The target was the RNA-binding protein KhpA.

Target sequence: MLEEALEHLVKGIVDNPDDVQVASRNLRRGRVLEVRVHPDDLGKVIGRNGRTARALRTVVGAIGGRGVRVDLVDVDHVR

Starting antibody Fv, with heavy (HC) and light (LC) chains each numbered sequentially: VH: QVQLQESGPGLVKPSETLSLTCAVSGHSIGSASIWGWIRQPPGRGLEWIGSILGNGYPWTNPSLKSRATISVDTSKNQFSLKLNSVTAADTAVYYCARRYSLFGGFEYWGQGTLVTVSS VL: DIQLTQSPSFLSASVGDRVTIICRASQGVDGDLAWYQQKPGKAPKLLIYAADELESGVPSRFSGSGSGTEFTLTISSLQPEDFATYYCQQSIWLGVTFGQGTKVEIK

Predicted complex (target, then binder):
Amino acid sequence: MLEEALEHLVKGIVDNPDDVQVASRNLRRGRVLEVRVHPDDLGKVIGRNGRTARALRTVVGAIGGRGVRVDLVDVDHVR
Amino acid sequence: QVQLQESGPGLVKPSETLSLTCAVSGHSIGSASIWGWIRQPPGRGLEWIGSILGNGYPWTNPSLKSRATISVDTSKNQFSLKLNSVTAADTAVYYCARRYSLFGGFEYWGQGTLVTVSS
Amino acid sequence: DIQLTQSPSFLSASVGDRVTIICRASQGVDGDLAWYQQKPGKAPKLLIYAADELESGVPSRFSGSGSGTEFTLTISSLQPEDFATYYCQQSIWLGVTFGQGTKVEIK
């Protein structure tokens, strides 16, 4: 639902939509939506002066509530 | 295991360019990682210099933007810092580091290299 | 620019003490705050990310809390290896800012 919506938005931004992955991770203070994209697309998702990443965080926060956050994560990051 | 190792001259003369390289092993620098330079004057706190994406997109501390250049060489799996027109105030331990996410912390650091600016 | 101010700058404590360090931000940082430990001659070590999440391998006596502009690092029972300098760090808008540090000394 929220993951699918964010995935859809990010696929609309990037040049490599088939590489977009959105996964949810539960933290103590709520949920983090972890966005993974092709390395060549990371700059597009960040946007000039971070404006695109900020907008994504704002939209997801408005829909999902204060406990839901968005992060752009390296595909090789393991927790 | 991701490992980072700084290298470069330990002594630089005033007004010259400080040039450092970070060799990365155990991970491709061209991936979606965020690579950073941080410095620490002796006995002082940490100052972020700048970061760079694996595709070469950099951003730097506004206080250093006119003097600092960060670059990536994917063929050597390295990223680099150049700091122009150095003074004694640029004497510090210089660290390279990897950040796993845009809003996360730096989980891997090099051991640091002292650069002294002195005539 | 977001400024981070730590309190206190210096702290003397005994083994077993509960230690609390505060980091205040000049603007809200949405809970995207990290804490580091640094021992002399060593690189900083990440302890806490996302304000209150413990990095893998970090002892459970370390904890983080806070939101908005005020954040706290707590060591529930200080151990000999915890005497170090601690830094908070934010990176909410691409730029990275560190607090000035808090040195925890043995007393």
């Amino acid at each position: 639902m929220l993951e699918e919506a964010l995935e859809h938005l990010v696929k609309g931004i990037v040049d490599n939509p088939d590489d977009v992955q959105v996964a949810s991770r539960n933290l103590r203070r709520g949920r983090v939506l972890e966005v993974r994209v092709h390395p060549d697309d990371l700059g597009k998702v960040i946007g000039r002066n971070g404006r695109t990443a900020r907008a994504l965080r704002t939209v997801v926060g408005a829909i999902g509530g204060r406990g839901v956050r968005v992060d752009l994560v390296d595909v090789d990051h393991v927790r | 295991q991701v490992q980072l190792q700084e290298s470069g001259p330990g002594l630089v003369k005033p007004s010259e360019t400080l040039s450092l390289t970070c060799a990365v092993s155990g991970h491709s620098i061209g991936s979606a990682s965020i690579w950073g330079w941080i410095r620490q004057p002796p006995g002082r706190g940490l100052e972020w210099i700048g970061s760079i994406l694996g595709n070469g997109y950099p951003w730097t501390n506004p206080s250093l933007k006119s003097r600092a250049t960060i670059s990536v060489d994917t063929s050597k799996n390295q990223f680099s810092l150049k700091l122009n027109s150095v003074t004694a105030a640029d004497t510090a331990v210089y660290y390279c580091a990897r950040r796993y996410s845009l809003f996360g912390g730096f989980e891997y650091w090099g051991q640091g290299t002292l650069v002294t600016v002195s005539s | 620019d977001i400024q981070l101010t730590q309190s206190p700058s210096f702290l003397s404590a005994s083994v077993g003490d509960r230690v609390t360090i505060i980091c205040r931000a000049s603007q809200g940082v949405d809970g995207d705050l990290a804490w580091y430990q640094q021992k002399p001659g060593k690189a900083p070590k990440l302890l806490i990310y996302a304000a209150d999440e413990l990095e893998s391998g970090v002892p459970s006596r370390f904890s983080g809390s806070g939101s908005g502009t005020e954040f706290t690092l707590t060591i529930s029972s200080l151990q000999p290896e915890d005497f170090a300098t601690y830094y908070c760090q934010q990176s909410i808008w691409l730029g990275v800012t560190f607090g000035q540090g808090t040195k925890v000394e043995i007393k």

All structures and effects reported here were computed, not measured, and rest on predictions of the interface.

## Mutant 1: HC A32P

HC Ala32, in CDR-H1, packed against target Asp74. Replacing it with proline was predicted to weaken binding greatly. No reliable complex emerged, but proline's rigid backbone may have distorted the loop.

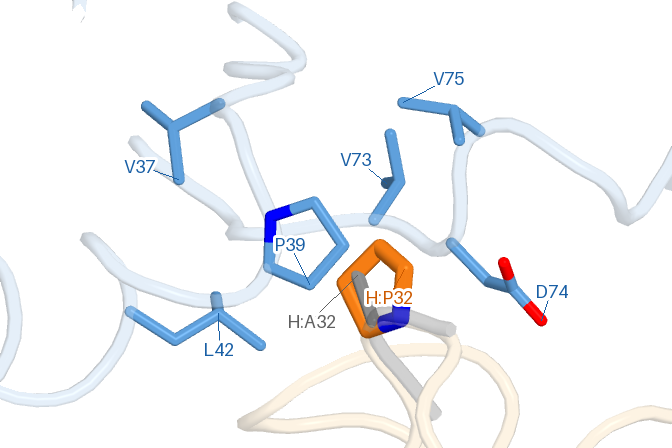
HC A32P near target Leu42 and Asp74, with the old side chain gray, the new one orange and target residues blue. Throughout, dashed lines are the polar contacts of just the one model drawn; the discussion ignores those that don't recur across predictions.

## Mutant 2: HC S31W, HC Y100K, LC W93Y

HC Ser31 grazed target Pro39, Asp74 and Asp76. HC Tyr100 paired backbones with Asp74 and packed on His77, while LC Trp93 lay against target Arg54. With all three replaced, predicted affinity fell steeply. The binding mode was too uncertain to implicate any one mutation.

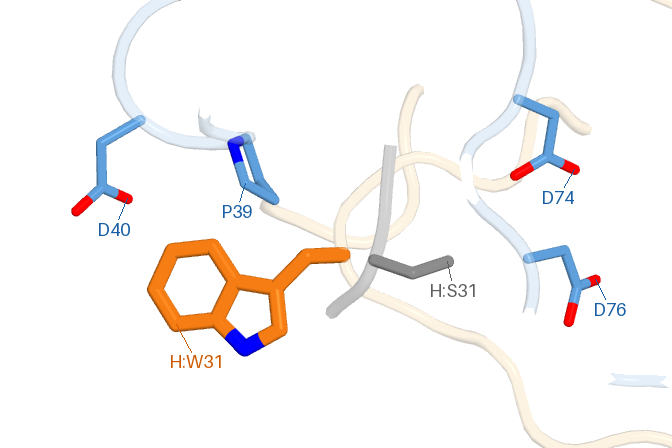
HC S31W near target Pro39, Asp40, Asp74 and Asp76.

## Mutant 3: HC Y100D, S101T, F103N

These mutations altered CDR-H3, where Tyr100 held target Asp74 and His77, Ser101 hydrogen-bonded to target Asp71, and Phe103 packed on target Arg57 and Asp71. The predicted effect was strongly negative. No dependable structure resulted, although removing aromatic surface and adding negative charge near the target's aspartates were plausible causes.

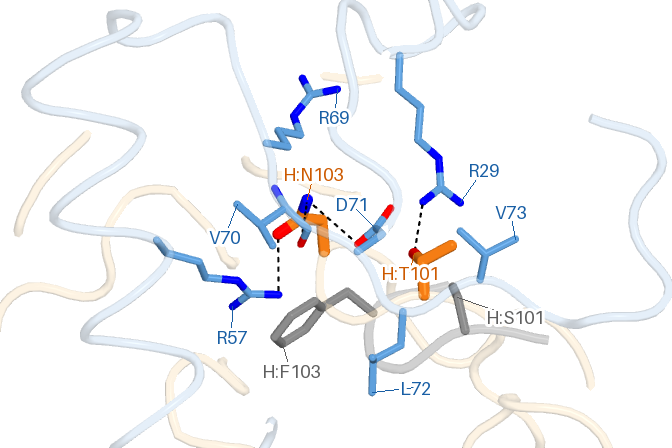
HC F103N and S101T near target Arg57, Asp71 and Val73.

## Mutant 4: HC A32L, G54P

HC Ala32 rested on target Asp74, whereas HC Gly54, in CDR-H2, had no lasting contact. The pair was expected to reduce affinity. Leu32 additionally reached target Leu42 and Val73, but HC His27 and the HC Ser33 backbone lost hydrogen bonds to Asp74. Leucine may have crowded CDR-H1, though the proline, still out of contact, could also have contributed.

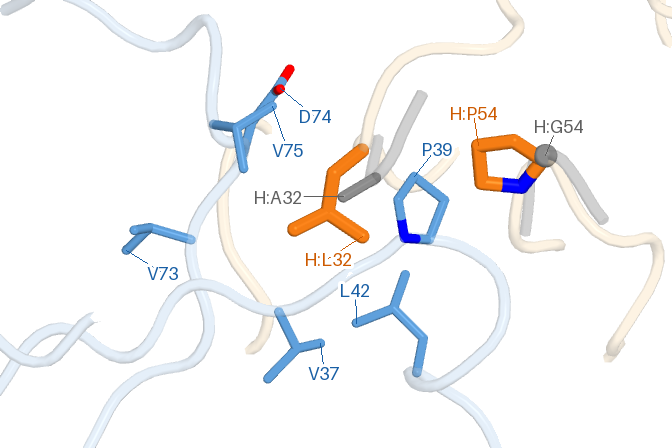
HC A32L and G54P with target Leu42, Val73 and Asp74.

## Mutant 5: HC Y100G, F103Y

The rings of HC Tyr100 and Phe103 lay against target His77 and Arg57, respectively. Predicted affinity was essentially unchanged, and the starting design remained the running best. Gly100 lost the His77 packing but kept its backbone bond to target Asp74, and Tyr103 added contact with target Val70. The ring at position 100 seemed dispensable, unless the mutations offset each other.

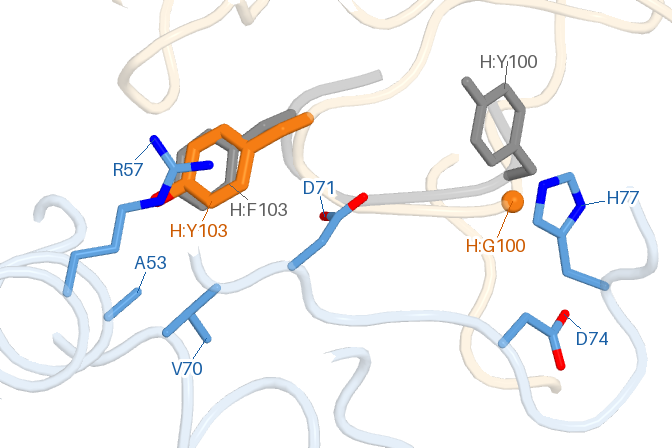
HC F103Y and Y100G near target Arg57, Asp71, Asp74 and His77.

## Mutant 6: HC A32G

This mutation removed the alanine methyl group that touched target Asp74. Predicted affinity rose, making this the running best. Gly32 itself made little contact, but HC Ser31 now paired backbones with target Val75 and packed on Asp76. A small, flexible residue probably let the loop settle closer, consistent with the proline and leucine results.

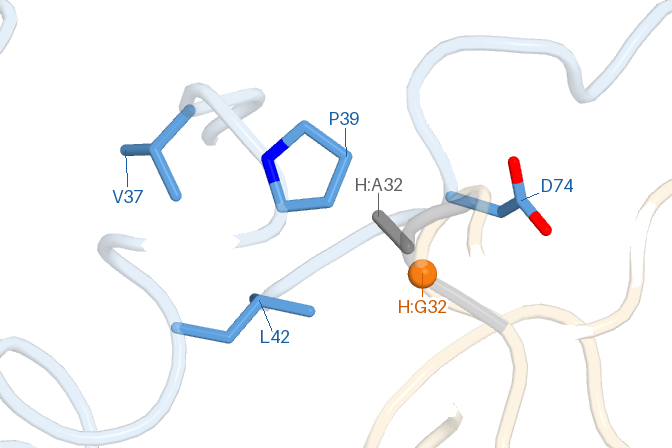
HC A32G near target Leu42 and Asp74.

## Mutant 7: HC S33G

HC Ser33 hydrogen-bonded to target Asp74 through both backbone and hydroxyl. The glycine mutant was predicted to bind more weakly. Only the backbone bond survived, and HC Ser31 lost its hold on target Asp74, Val75 and Asp76, suggesting that the hydroxyl helped position the loop.

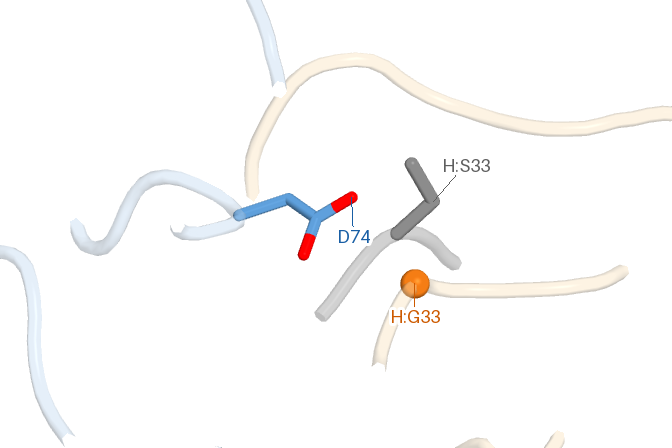
HC S33G beside target Asp74.

## Mutant 8: HC F103Y, HC E107G, LC G31S

HC Phe103 packed on target Arg57, Val70 and Asp71, HC Glu107 had no persistent partner, and LC Gly31 brushed target Arg29 and Arg69. The combination was predicted to strengthen binding and became the running best. Tyr103 kept the Arg57 and Asp71 contacts, LC Ser31 hydrogen-bonded to Arg29, and LC Asp52 formed a salt bridge with that arginine. Better engagement of Arg29 may have helped, but no mutation was tested alone.

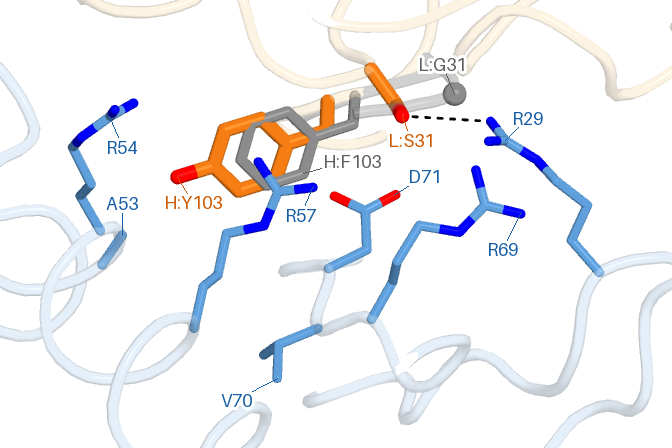
HC F103Y and LC G31S near target Arg29, Arg57, Arg69 and Asp71.

## Mutant 9: LC L94F

LC Leu94, in CDR-L3, nestled against target Ile46, Asn49 and Gly50. Phenylalanine was expected to reduce affinity. It retained only Ile46, with which HC Leu102 also lost contact. The larger, flat ring apparently fitted this shared patch less well.

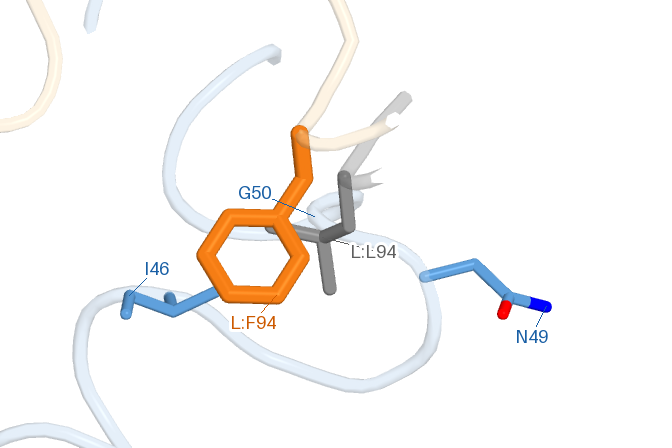
LC L94F near target Ile46, Asn49 and Gly50.

## Mutant 10: HC N55S, G104S

HC Asn55 made no consistent contact, and HC Gly104 only skimmed target Asp71. The predicted effect of the two serines was positive, and both joined the running best. Ser55 lightly touched target Pro39 and Ser104 stayed marginal at Asp71, so the contacts did not explain the gain.

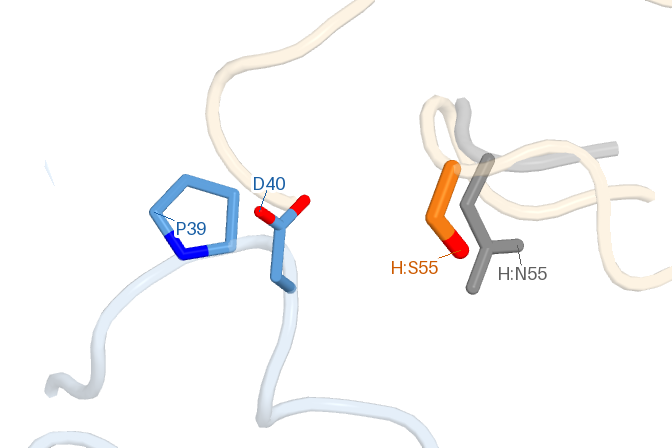
HC N55S near target Pro39 and Asp40.

## Mutant 11: HC S33G

S33G was tested again in the updated running best, where HC Ser33 still bonded to target Asp74 through backbone and side chain. Predicted affinity fell sharply. Gly33 scarcely reached Asp74, and HC His27 and Ser31 lost their hydrogen bonds to it. New contacts elsewhere did not compensate, again suggesting that Ser33 organized this network.

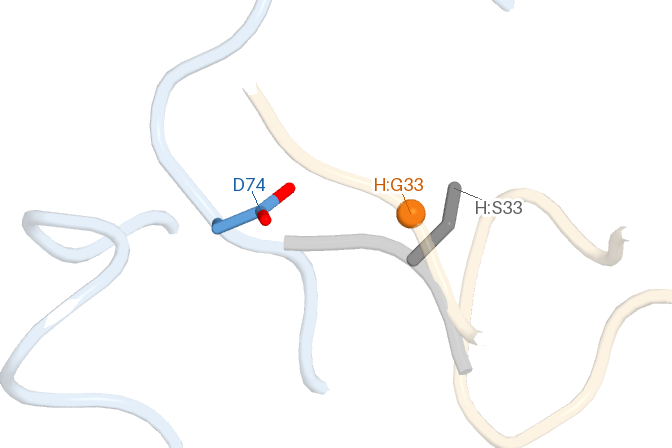
HC S33G next to target Asp74.

## Mutant 12: HC S33Q

Here the serine bonded to target Asp74 was exchanged for a longer polar residue. The mutant was predicted to bind much more weakly. Gln33 bonded to target His77 instead, and HC His27 and Ser31 again lost their bonds to Asp74. Polarity alone seemed insufficient without serine's short reach.

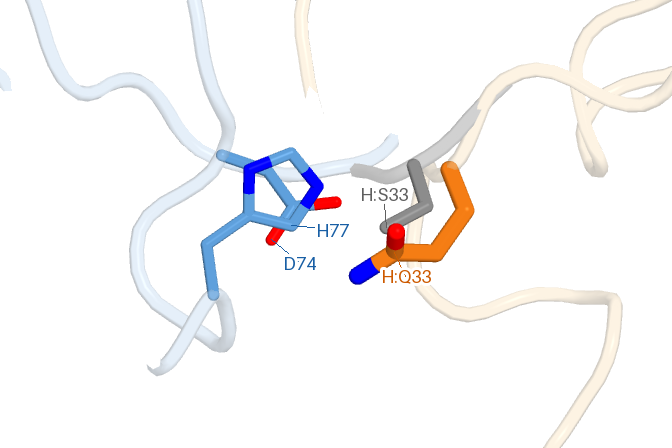
HC S33Q with target Asp74 and His77.

## Mutant 13: HC Y103W, LC D52L

HC Tyr103 packed on target Arg57, Arg69 and Asp71 and hydrogen-bonded to Arg69, while LC Asp52 formed salt bridges with target Arg29 and Arg69. The predicted effect was neutral, and neither mutation was kept. Trp103 held only Asp71, and Leu52 merely packed on Arg29. The lost arginine contacts were perhaps secondary, or offset by the larger nonpolar side chains.

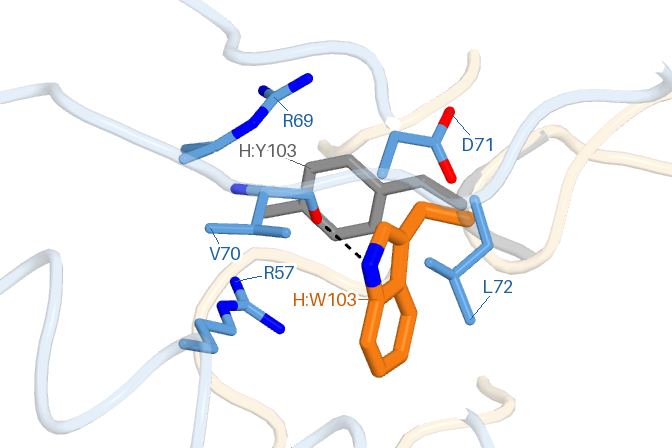
HC Y103W near target Arg57, Arg69 and Asp71.

## Mutant 14: HC Y100N, Y103E

HC Tyr100 engaged target Asp74 and His77, and HC Tyr103 lay across target Arg57, Arg69 and Asp71. Replacing both was expected to reduce affinity severely. Glu103 formed a salt bridge with Arg69, but the binder shifted, and Asn100 and HC His27 and Ser31 no longer bonded to Asp74. Repulsion between Glu103 and Asp71 may have contributed.

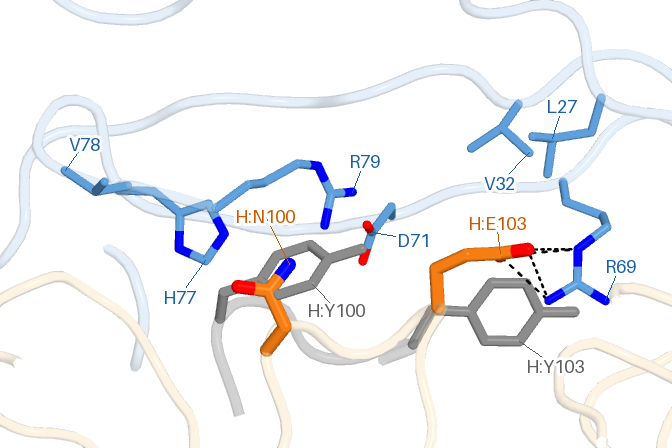
HC Y103E and Y100N near target Arg69, Asp71, His77 and Arg79.

## Mutant 15: LC L54F

LC Leu54, in CDR-L2, had no stable target contact. Phenylalanine left predicted affinity about the same and was not retained. It reached target Arg28, but this peripheral packing apparently added little.

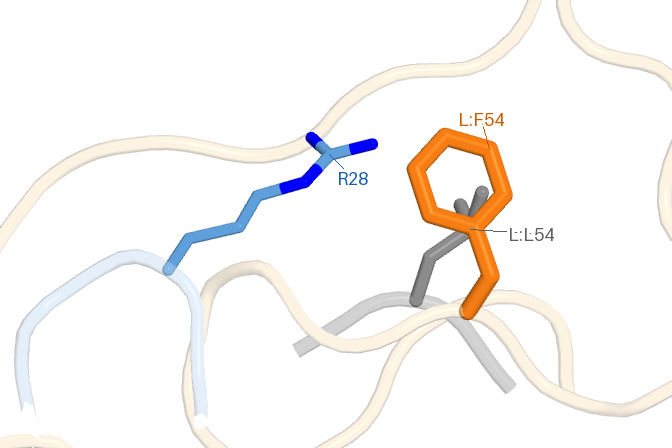
LC L54F beside target Arg28.

## Mutant 16: LC W93Y

LC Trp93, which packed on target Arg54, was now changed on its own. Tyrosine was predicted to strengthen binding and entered the running best. It preserved the packing, and the LC Ile92 backbone gained a hydrogen bond to Arg54, possibly because the smaller ring allowed a closer approach. This suggested that the HC mutations caused mutant 2's predicted loss, although the background differed.

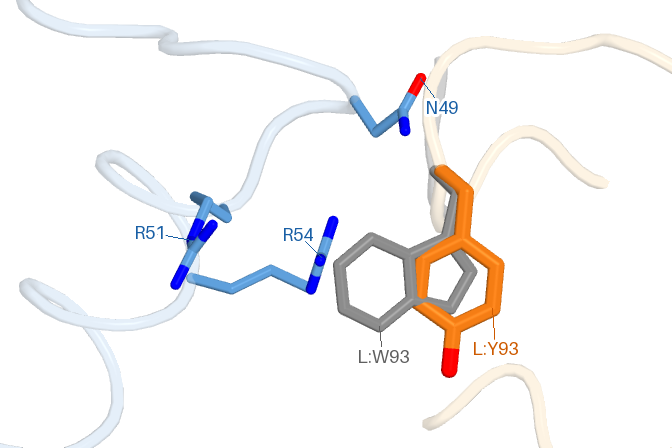
LC W93Y near target Asn49, Arg51 and Arg54.

## Mutant 17: HC S31E, S55T

HC Ser31 hydrogen-bonded to target Asp74 and Val75 and packed on Asp76, while HC Ser55 grazed target Pro39 and Asp40. Predicted affinity fell. Glu31 kept the Val75 backbone pairing but lost the Asp74 bond and placed negative charge beside Asp76. As Thr55 remained marginal, glutamate was the likelier cause, though it was not tested separately.

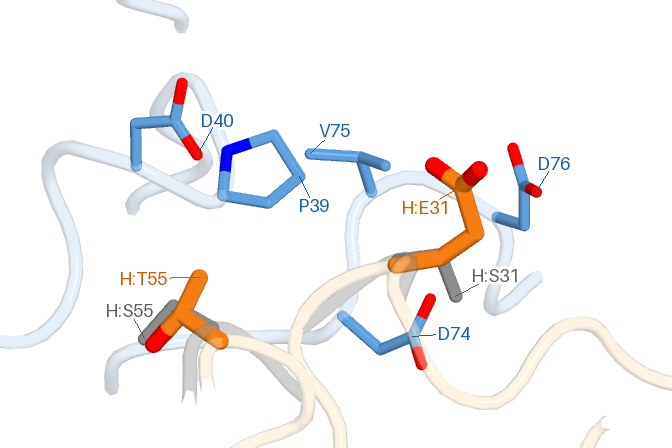
HC S31E and S55T near target Pro39, Asp40, Asp74, Val75 and Asp76.

## The final design and the target's preferences

Mutant 16 was the best overall and was predicted to bind far more tightly than the starting design. It carried HC A32G, N55S, F103Y, G104S and E107G, with LC G31S and W93Y.

Final sequence: VH: QVQLQESGPGLVKPSETLSLTCAVSGHSIGSGSIWGWIRQPPGRGLEWIGSILGSGYPWTNPSLKSRATISVDTSKNQFSLKLNSVTAADTAVYYCARRYSLYSGFGYWGQGTLVTVSS VL: DIQLTQSPSFLSASVGDRVTIICRASQGVDSDLAWYQQKPGKAPKLLIYAADELESGVPSRFSGSGSGTEFTLTISSLQPEDFATYYCQQSIYLGVTFGQGTKVEIK

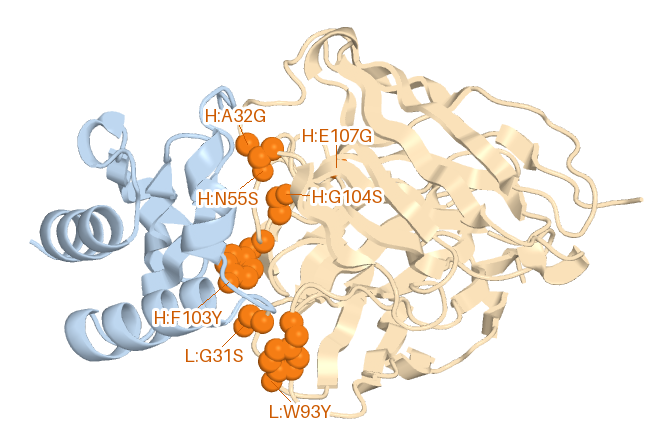
The final complex, with the target pale blue, the binder pale orange and side chains differing from the start as orange spheres.

The predictions favored a polar network around target Asp74, supplied by HC His27, Ser31, Ser33, Arg98 and the Tyr100 backbone. Serine at HC 33 and glycine at HC 32 had the clearest support. HC Ser101 and Leu102 held the target strand at Asp71 to Val73, with an aromatic residue preferred at HC 103. Leucines at HC 102 and LC 94 covered target Ile46, and tyrosine at LC 93 suited Arg54. Acidic LC residues 32, 52 and 53 complemented target Arg57, Arg29 and Arg69, although Asp52 appeared replaceable in one combination.

The predictions disfavored rigidity or bulk at HC 32, removing or lengthening the HC Ser33 side chain, and phenylalanine at LC 94. Less certainly, since these mutations came in combinations, they argued against acidic residues facing the target's aspartates. Above all, they favored keeping the Asp74 network intact over adding contacts elsewhere.